# Mutating a nanobody against a bacterial cupin

The target is a cupin domain-containing protein from the Terrabacteria group of bacteria, and the sequence here may be just one domain of it. Cupins are known for their small barrel of beta strands.

Target sequence: MFPVGNPNVAYEKYFTGRTFLAPLTSGQSMGVANVTFIDGAHTFWHIHHGTCQILVAESGSGYVQIWGQEPVELIPGVVFTVPEGVKHWHGAAPGKMMQHLSIMQSNSEVSTEWLEPVDAKFFESLRK

The binder is a nanobody, a single antibody domain of 115 residues, numbered sequentially along its chain.

Starting nanobody: QVQLQESGGGLVQAGGSLRLSCAASGSVSSLPVMTWYRQAPGKQREWVATMYSDGSATYASSVEGRFTLSRDNAKNTVYLQMNSLKPEDTAVYYCNLFQLYVQYWGQGTQVTVSS

Folding the sequences together gives this model.
């Protein structure tokens, strides 16, 4: 089990709900962090530039969705690679918590383009 | 299995135009996401543009306004229209198709823009 870390204050305006971020590496070309999503918390739609994003589902239940495709369930053991330049969101399922590792390149050419919130009605429809 | 074939590359003078094609064959899903990347000598591969299954597209800031994606669904083909080409657009252009957790890559097509 990886550390939960601190409240994700730096990015909270681009997330719906509460999340926590624990960087697990520093000073390397690859960054690894543990991200914890509480009670249906999830990202806005976004695009990573200069890197792909590898999501390694650790605990709980959540989703990742590529724009224009159906959501893919994130349950422990699922590894999902979001290609660079591709619009997506991810987080916990409605009413659930979820943790995943996030693996991305870490250098001056990497950035994130934050887009719109996930539609609340659509998100709630994922409730089981 | 999916196979991708890029075409349309070549040598062009600065200010000119080229149209790249990426034809997909095999087990292509109804909701593929098709992306162009490029790699110049000595540089990392960089994202150029993405065409989503709903027909919308997004572009890297370095090409927005000059490059346009379009799609022919009947042929499973995506086109990259490249206008107002600059020497810095010189690269091998790679087509990528993403579906069902898997990325498929073409062999690439060379674009060379002379000054």
């Amino acid at each position: 089990m990886f550390p939960v870390g601190n409240p994700n204050v730096a990015y909270e305006k681009y997330f719906t709900g509460r999340t926590f971020l624990a960087p697990l590496t520093s000073g390397q070309s690859m960054g690894v962090a543990n991200v914890t999503f509480i009670d249906g918390a999830h990202t806005f739609w976004h695009i990573h530039h200069g890197t792909c994003q590898i999501l390694v589902a650790e605990s709980g239940s959540g989703y990742v969705q590529i724009w224009g495709q159906e959501p893919v369930e994130l349950i422990p053991g699922v590894v999902f690679t979001v290609p660079e330049g591709v619009k997506h969101w991810h987080g916990a399922a409605p009413g659930k918590m979820m943790q995943h590792l996030s693996i991305m390149q870490s250098n001056s050419e990497v950035s994130t383009e934050w887009l719109e919130p996930v539609d609340a009605k659509f998100f709630e429809s994922l409730r089981k | 299995q999916v196979q991708l074939q890029e075409s349309g590359g070549g040598l062009v003078q600065a200010g000119g135009s080229l149209r790249l094609s990426c034809a997909a064959s095999g087990s292509v899903s109804s909701l593929p996401v098709m992306t162009w990347y490029r790699q110049a000598p000595g540089k990392q591969r960089e994202w150029v543009a993405t065409m989503y299954s709903d027909g919308s597209a997004t572009y890297a800031s370095s090409v927005e306004g000059r490059f346009t994606l379009s799609r022919d669904n009947a042929k499973n083909t995506v086109y990259l229209q490249m206008n107002s080409l600059k020497p810095e657009d010189t690269a091998v252009y790679y087509c990528n198709l993403f579906q069902l957790y898997v990325q498929y890559w073409g062999q690439g097509t060379q674009v060379t823009v002379s000054s």

The site combines strands and loops. The target's strands supply I47, H49, I66, F80, T81 and Q105, while its loops supply W67 to Q69 and P83 to K87. The nanobody meets this surface with its three binding loops, CDR1, CDR2 and CDR3, and with part of its framework.

Nothing here is measured: the structures are predicted, and each effect comes from comparing how a model rates the interfaces. Every candidate is built on the reference, the best design up to that point, and judged against it.

## 1. L31V+P32A

The first candidate changes neighboring CDR1 residues, L31V+P32A, and is predicted to improve binding. Like the leucine before it, V31 rests against the target's Q69 and hydrogen bonds to it through its backbone, an interaction that needs no particular side chain. Position 32 only grazes Q69 either way, and the nanobody's V33 loses its packing on that residue.

The contacts do not explain the gain. Removing proline's rigid ring may let the loop settle differently, but the credit cannot be divided between the mutations. Both enter the reference.

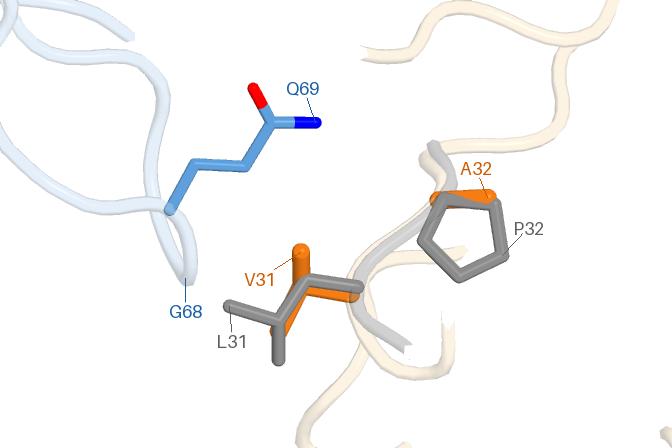
L31V+P32A beside the target's G68 and Q69, with old side chains in gray, new ones in orange and target residues in blue. In every panel, a dashed line is a polar contact in that particular model; some don't hold up in repeat predictions, and the text doesn't count them.

## 2. Y101G

With Y101G, in CDR3, computed binding goes up. The tyrosine lies against the target's hydrophobic V72 and F80, whereas glycine, which has no side chain, just brushes F80.

Giving up such packing would usually be a cost. Perhaps the ring is awkward to accommodate, or glycine permits a backbone shape that suits the rest of the loop. G101 is carried forward.

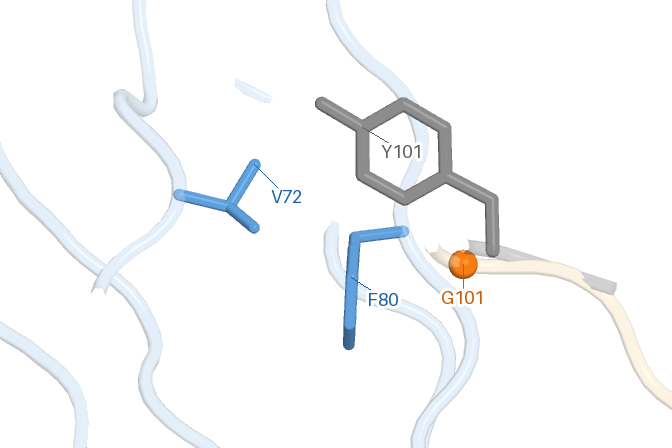
Y101G with the target's V72 and F80.

## 3. S56G

The CDR2 mutation S56G is predicted to be harmless, with no clear benefit either. Serine makes only glancing contact with the target's W67, and glycine has no lasting contact at all. There seems to be little to lose here, and the reference stays as it is.

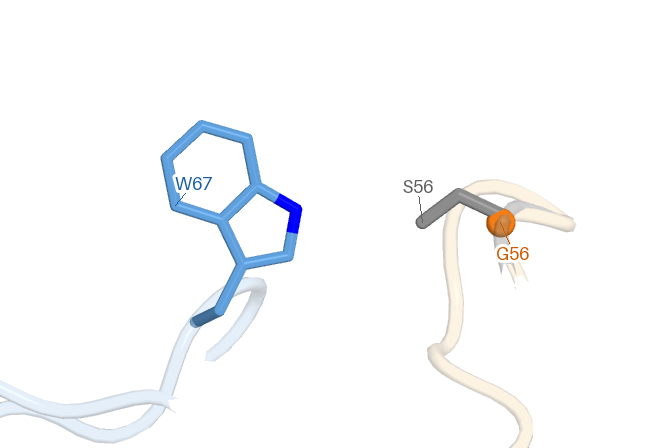
S56G near the target's W67.

## 4. Y52F

Y52F, also in CDR2, is computed to be strongly unfavorable. In the reference, the tyrosine packs against the target's W67 and K87 and hydrogen bonds to the backbone of K87. With phenylalanine, the model can no longer place the nanobody with confidence.

The two side chains differ only by a hydroxyl, which suggests that this group's hydrogen bond helps fix the binder in position. Y52 stays.

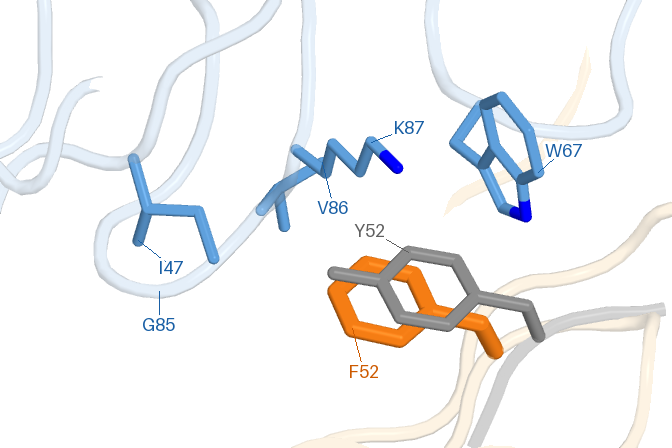
Y52F among the target's I47, W67, G85, V86 and K87.

## 5. S56Y

Putting a large ring into CDR2 with S56Y leaves the ranking about the same. Where serine skims the target's W67, tyrosine skims W67 and K87 without packing firmly on either. Elsewhere, the nanobody's V33 loses the contact it makes with the target's V86 in the current reference.

Glycine, serine and tyrosine all fare similarly, so position 56 probably lies at the rim of the interface. The serine is kept.

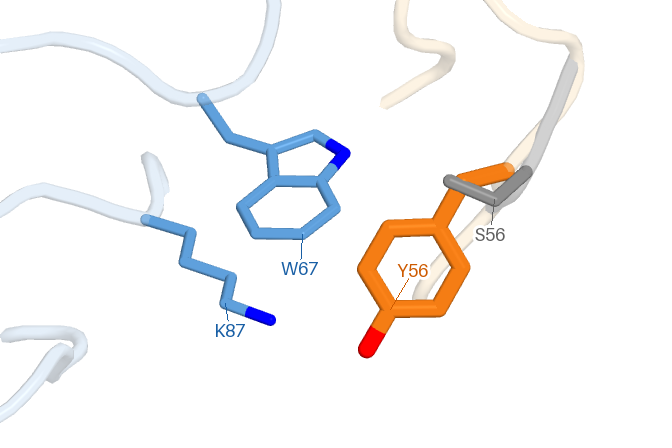
S56Y with the target's W67 and K87.

## 6. L100S

L100S, in CDR3, is predicted to be helpful. Both leucine and serine have only a marginal contact with the target's Q69, so no new interaction accounts for the result. One possibility is that a small polar residue suits this spot better than a greasy one with little to bury itself against. S100 joins the reference.

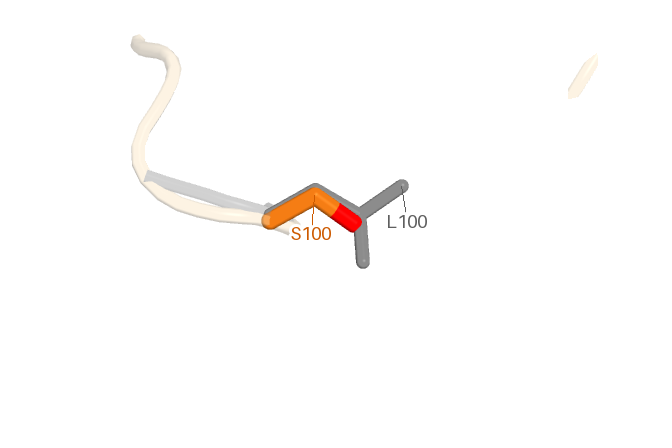
L100S, with no target residue close enough to be drawn.

## 7. A32I

Back in CDR1, the A32I candidate ranks lower. Isoleucine comes no closer to packing on the target's Q69 than alanine does, so the contacts offer no explanation. Its bulky, branched side chain may constrain the loop while adding nothing to the interface. The reference keeps A32.

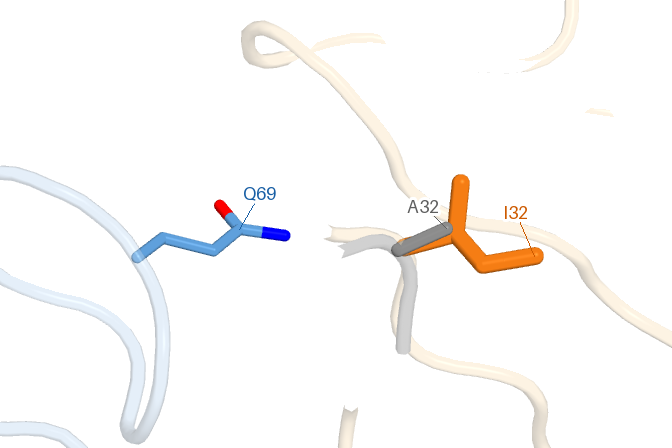
A32I next to the target's Q69.

## 8. A32S+D54S

A32S+D54S pairs a CDR1 mutation with one in CDR2, and computed binding goes down. Position 32 still only grazes the target's Q69. At 54, aspartate hydrogen bonds to the target's W67, while the shorter serine makes just a faint contact.

A carboxylate is a good partner for the NH of a tryptophan ring, so the lost bond is a plausible cause. D54S is not tested alone, however, and A32S may share the blame. Neither is adopted.

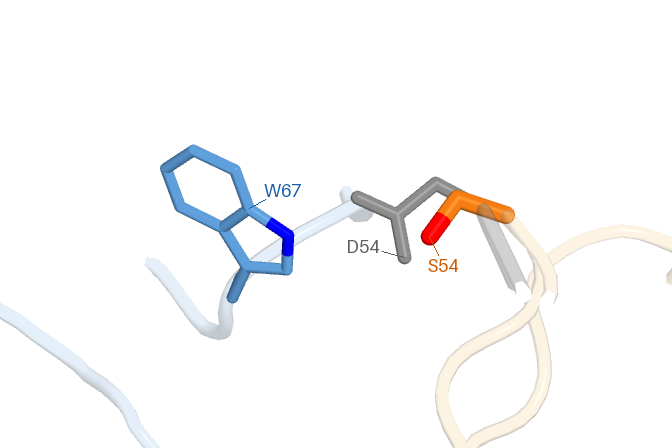
D54S beside the target's W67.

## 9. V33Q+S100A

The combination V33Q+S100A, spanning CDR1 and CDR3, is predicted to impair binding severely. In the reference, V33 sits against the target's V86, a hydrophobic pairing, and S100 is at the fringe of Q69. The candidate has no reliable binding arrangement from which to read new contacts.

Replacing a compact valine with a long polar glutamine looks like the more disruptive step, though this candidate cannot separate the two. Both are dropped.

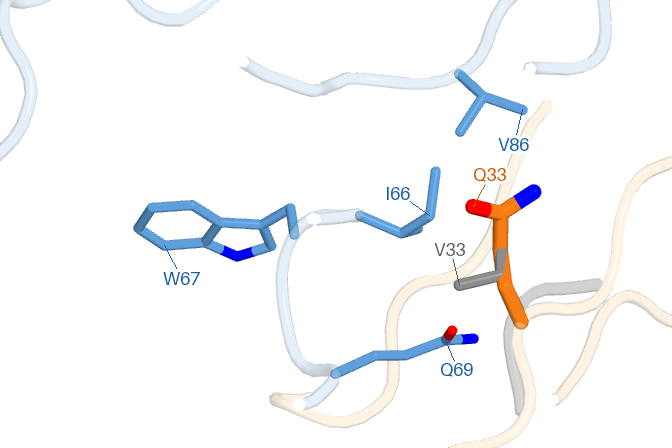
V33Q with the target's I66, W67, Q69 and V86.

## 10. T50I

T50I, in CDR2, ranks far lower. Threonine hydrogen bonds to the backbone of the target's G85, and with isoleucine the model finds no convincing way to dock the nanobody.

Both side chains are branched, but isoleucine is larger and has no hydroxyl. It probably crowds the target's loop while leaving a polar backbone group without a partner. T50 remains.

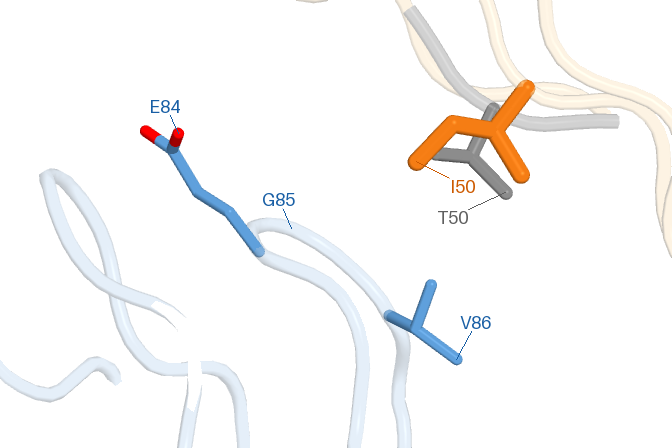
T50I against the target's E84, G85 and V86.

## 11. Y52I

Y52I is predicted to be very harmful. The tyrosine's packing on the target's W67 and K87, and its bond to the K87 backbone, give way to an uncertain placement of the whole binder. Isoleucine offers neither a flat ring nor a hydroxyl, so hydrophobic character alone appears insufficient in this part of CDR2. The reference is unchanged.

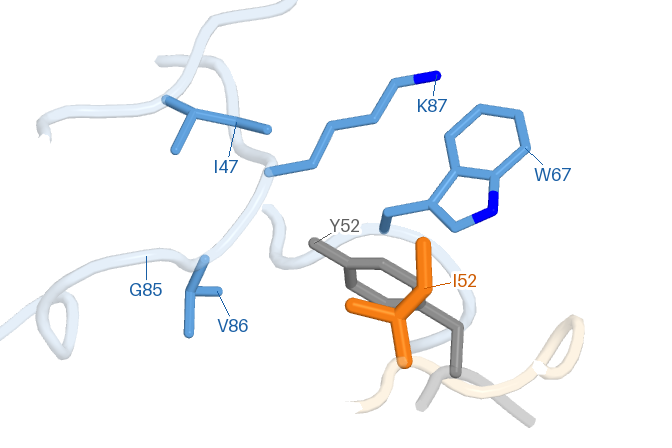
Y52I surrounded by the target's I47, W67, G85, V86 and K87.

## 12. F98M

In CDR3, F98M is computed to be roughly neutral. Methionine covers the same target patch as phenylalanine, formed by I66, F80 and P83, and keeps the backbone hydrogen bond to Q69. The nanobody's Q103 also gains a hydrogen bond to the backbone of the target's T81, with no clear overall benefit.

This patch seems to accept a sizeable hydrophobic side chain whether or not it is aromatic. With nothing to choose between them, F98 stays.

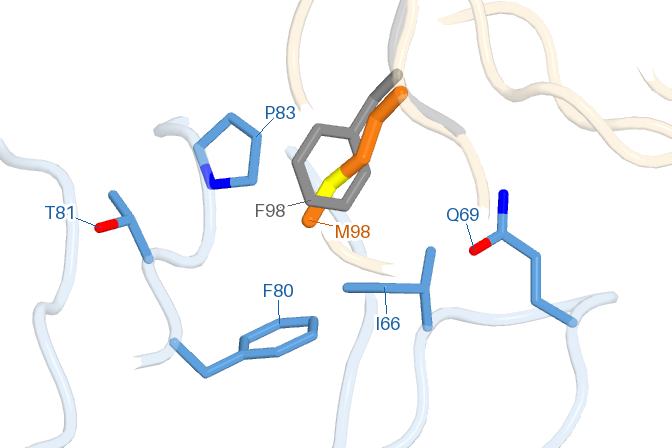
F98M with the target's I66, Q69, F80, T81 and P83.

## 13. Y52F+G101R

For Y52F+G101R, in CDR2 and CDR3, computed binding falls sharply. F52 packs on the target's W67, V86 and K87 but lacks the hydrogen bond to the K87 backbone. R101 reaches further than glycine, lying against the target's F80 and bonding to the backbone of V79. Meanwhile, the framework residue Y37 stops packing on the target's E84.

Y52F alone already causes a large drop, and the arginine's new contacts do not rescue it. That fits the idea that the tyrosine hydroxyl matters, while leaving the effect of G101R by itself unknown. Neither mutation is kept.

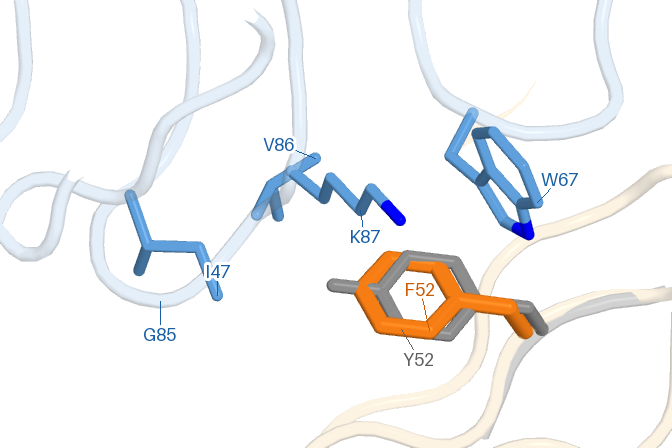
Y52F, one of this candidate's mutations, with the target's I47, W67, G85, V86 and K87.

## 14. V33I+Y52T

V33I+Y52T alters CDR1 and CDR2 together and is computed to be highly unfavorable. The reference has V33 against the target's V86 and Y52 against W67 and K87, but this candidate yields no trustworthy complex.

Threonine has a hydroxyl, yet is probably too short to put it where tyrosine does. Given the other replacements at 52, Y52T is the likelier cause, although V33I is not isolated. The reference stands.

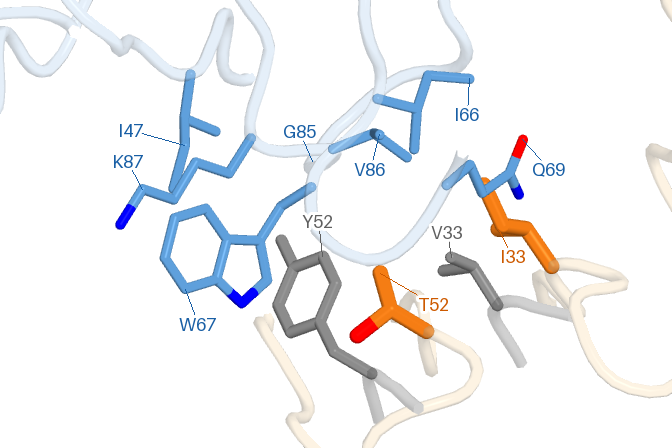
V33I+Y52T with the target's I47, I66, W67, Q69, G85, V86 and K87.

## 15. V33T+T58Y

V33T+T58Y, again in CDR1 and CDR2, is predicted to impair binding. Position 33 trades its packing on the target's V86 for a hydrogen bond to Q69. At 58, threonine only skims the target's G85, whereas tyrosine packs on I47 and hydrogen bonds to K87.

The added contacts do not account for the decline. A polar group at 33 may cost more than it returns, or the new ring may strain the fit. Neither mutation is carried forward.

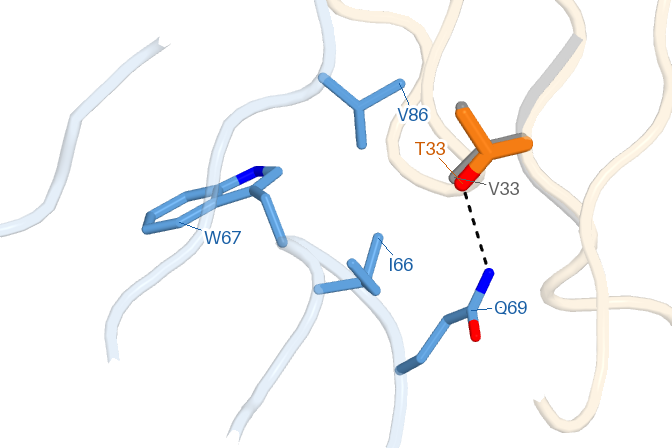
V33T near the target's I66, W67, Q69 and V86.

## The final design

The best design carries L31V+P32A+L100S+Y101G. It ranks far higher than the starting nanobody, and its interface is predicted with confidence.

Final nanobody: QVQLQESGGGLVQAGGSLRLSCAASGSVSSVAVMTWYRQAPGKQREWVATMYSDGSATYASSVEGRFTLSRDNAKNTVYLQMNSLKPEDTAVYYCNLFQSGVQYWGQGTQVTVSS

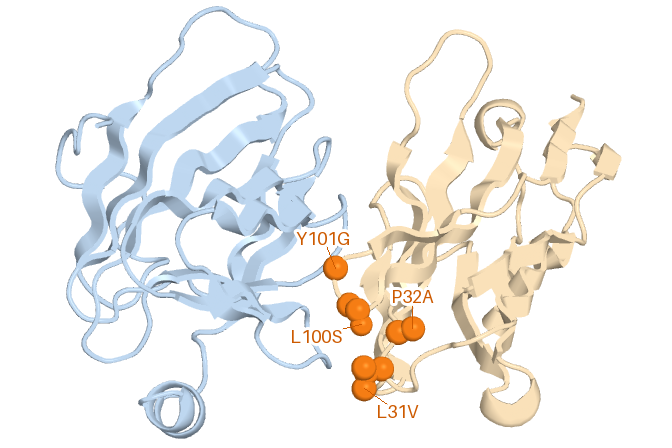
The final complex, with the target in pale blue, the nanobody in pale orange and the side chains that differ from the start as orange spheres.

## What this target wants

The predictions favor a binder that hydrogen bonds to the backbone of the target's E84, G85 and K87, through Y37, T50 and Y52 respectively. The evidence is strongest for tyrosine at 52, where ring and hydroxyl both seem necessary, and for threonine at 50, where isoleucine ranks far lower. Aspartate at 54, bonded to the target's W67, and valine at 33, against its V86, also look worth keeping, though both are changed only alongside other mutations.

The target's I66, F80 and P83 call for a large hydrophobic residue at binder position 98, either phenylalanine or methionine. The nanobody's W47 packs on the target's H49, E84 and G85, its Q103 rests on P83 and its Q44 bonds to Q105, but none of these binder positions is tested.

Around that core, the predictions favor smaller side chains: valine and alanine together at 31 and 32, serine at 100 and glycine at 101, with position 56 tolerant of small and large alike. They argue against bulk at 32, against removing the hydroxyls at 50 and 52, and against assuming that extra contacts make a better design.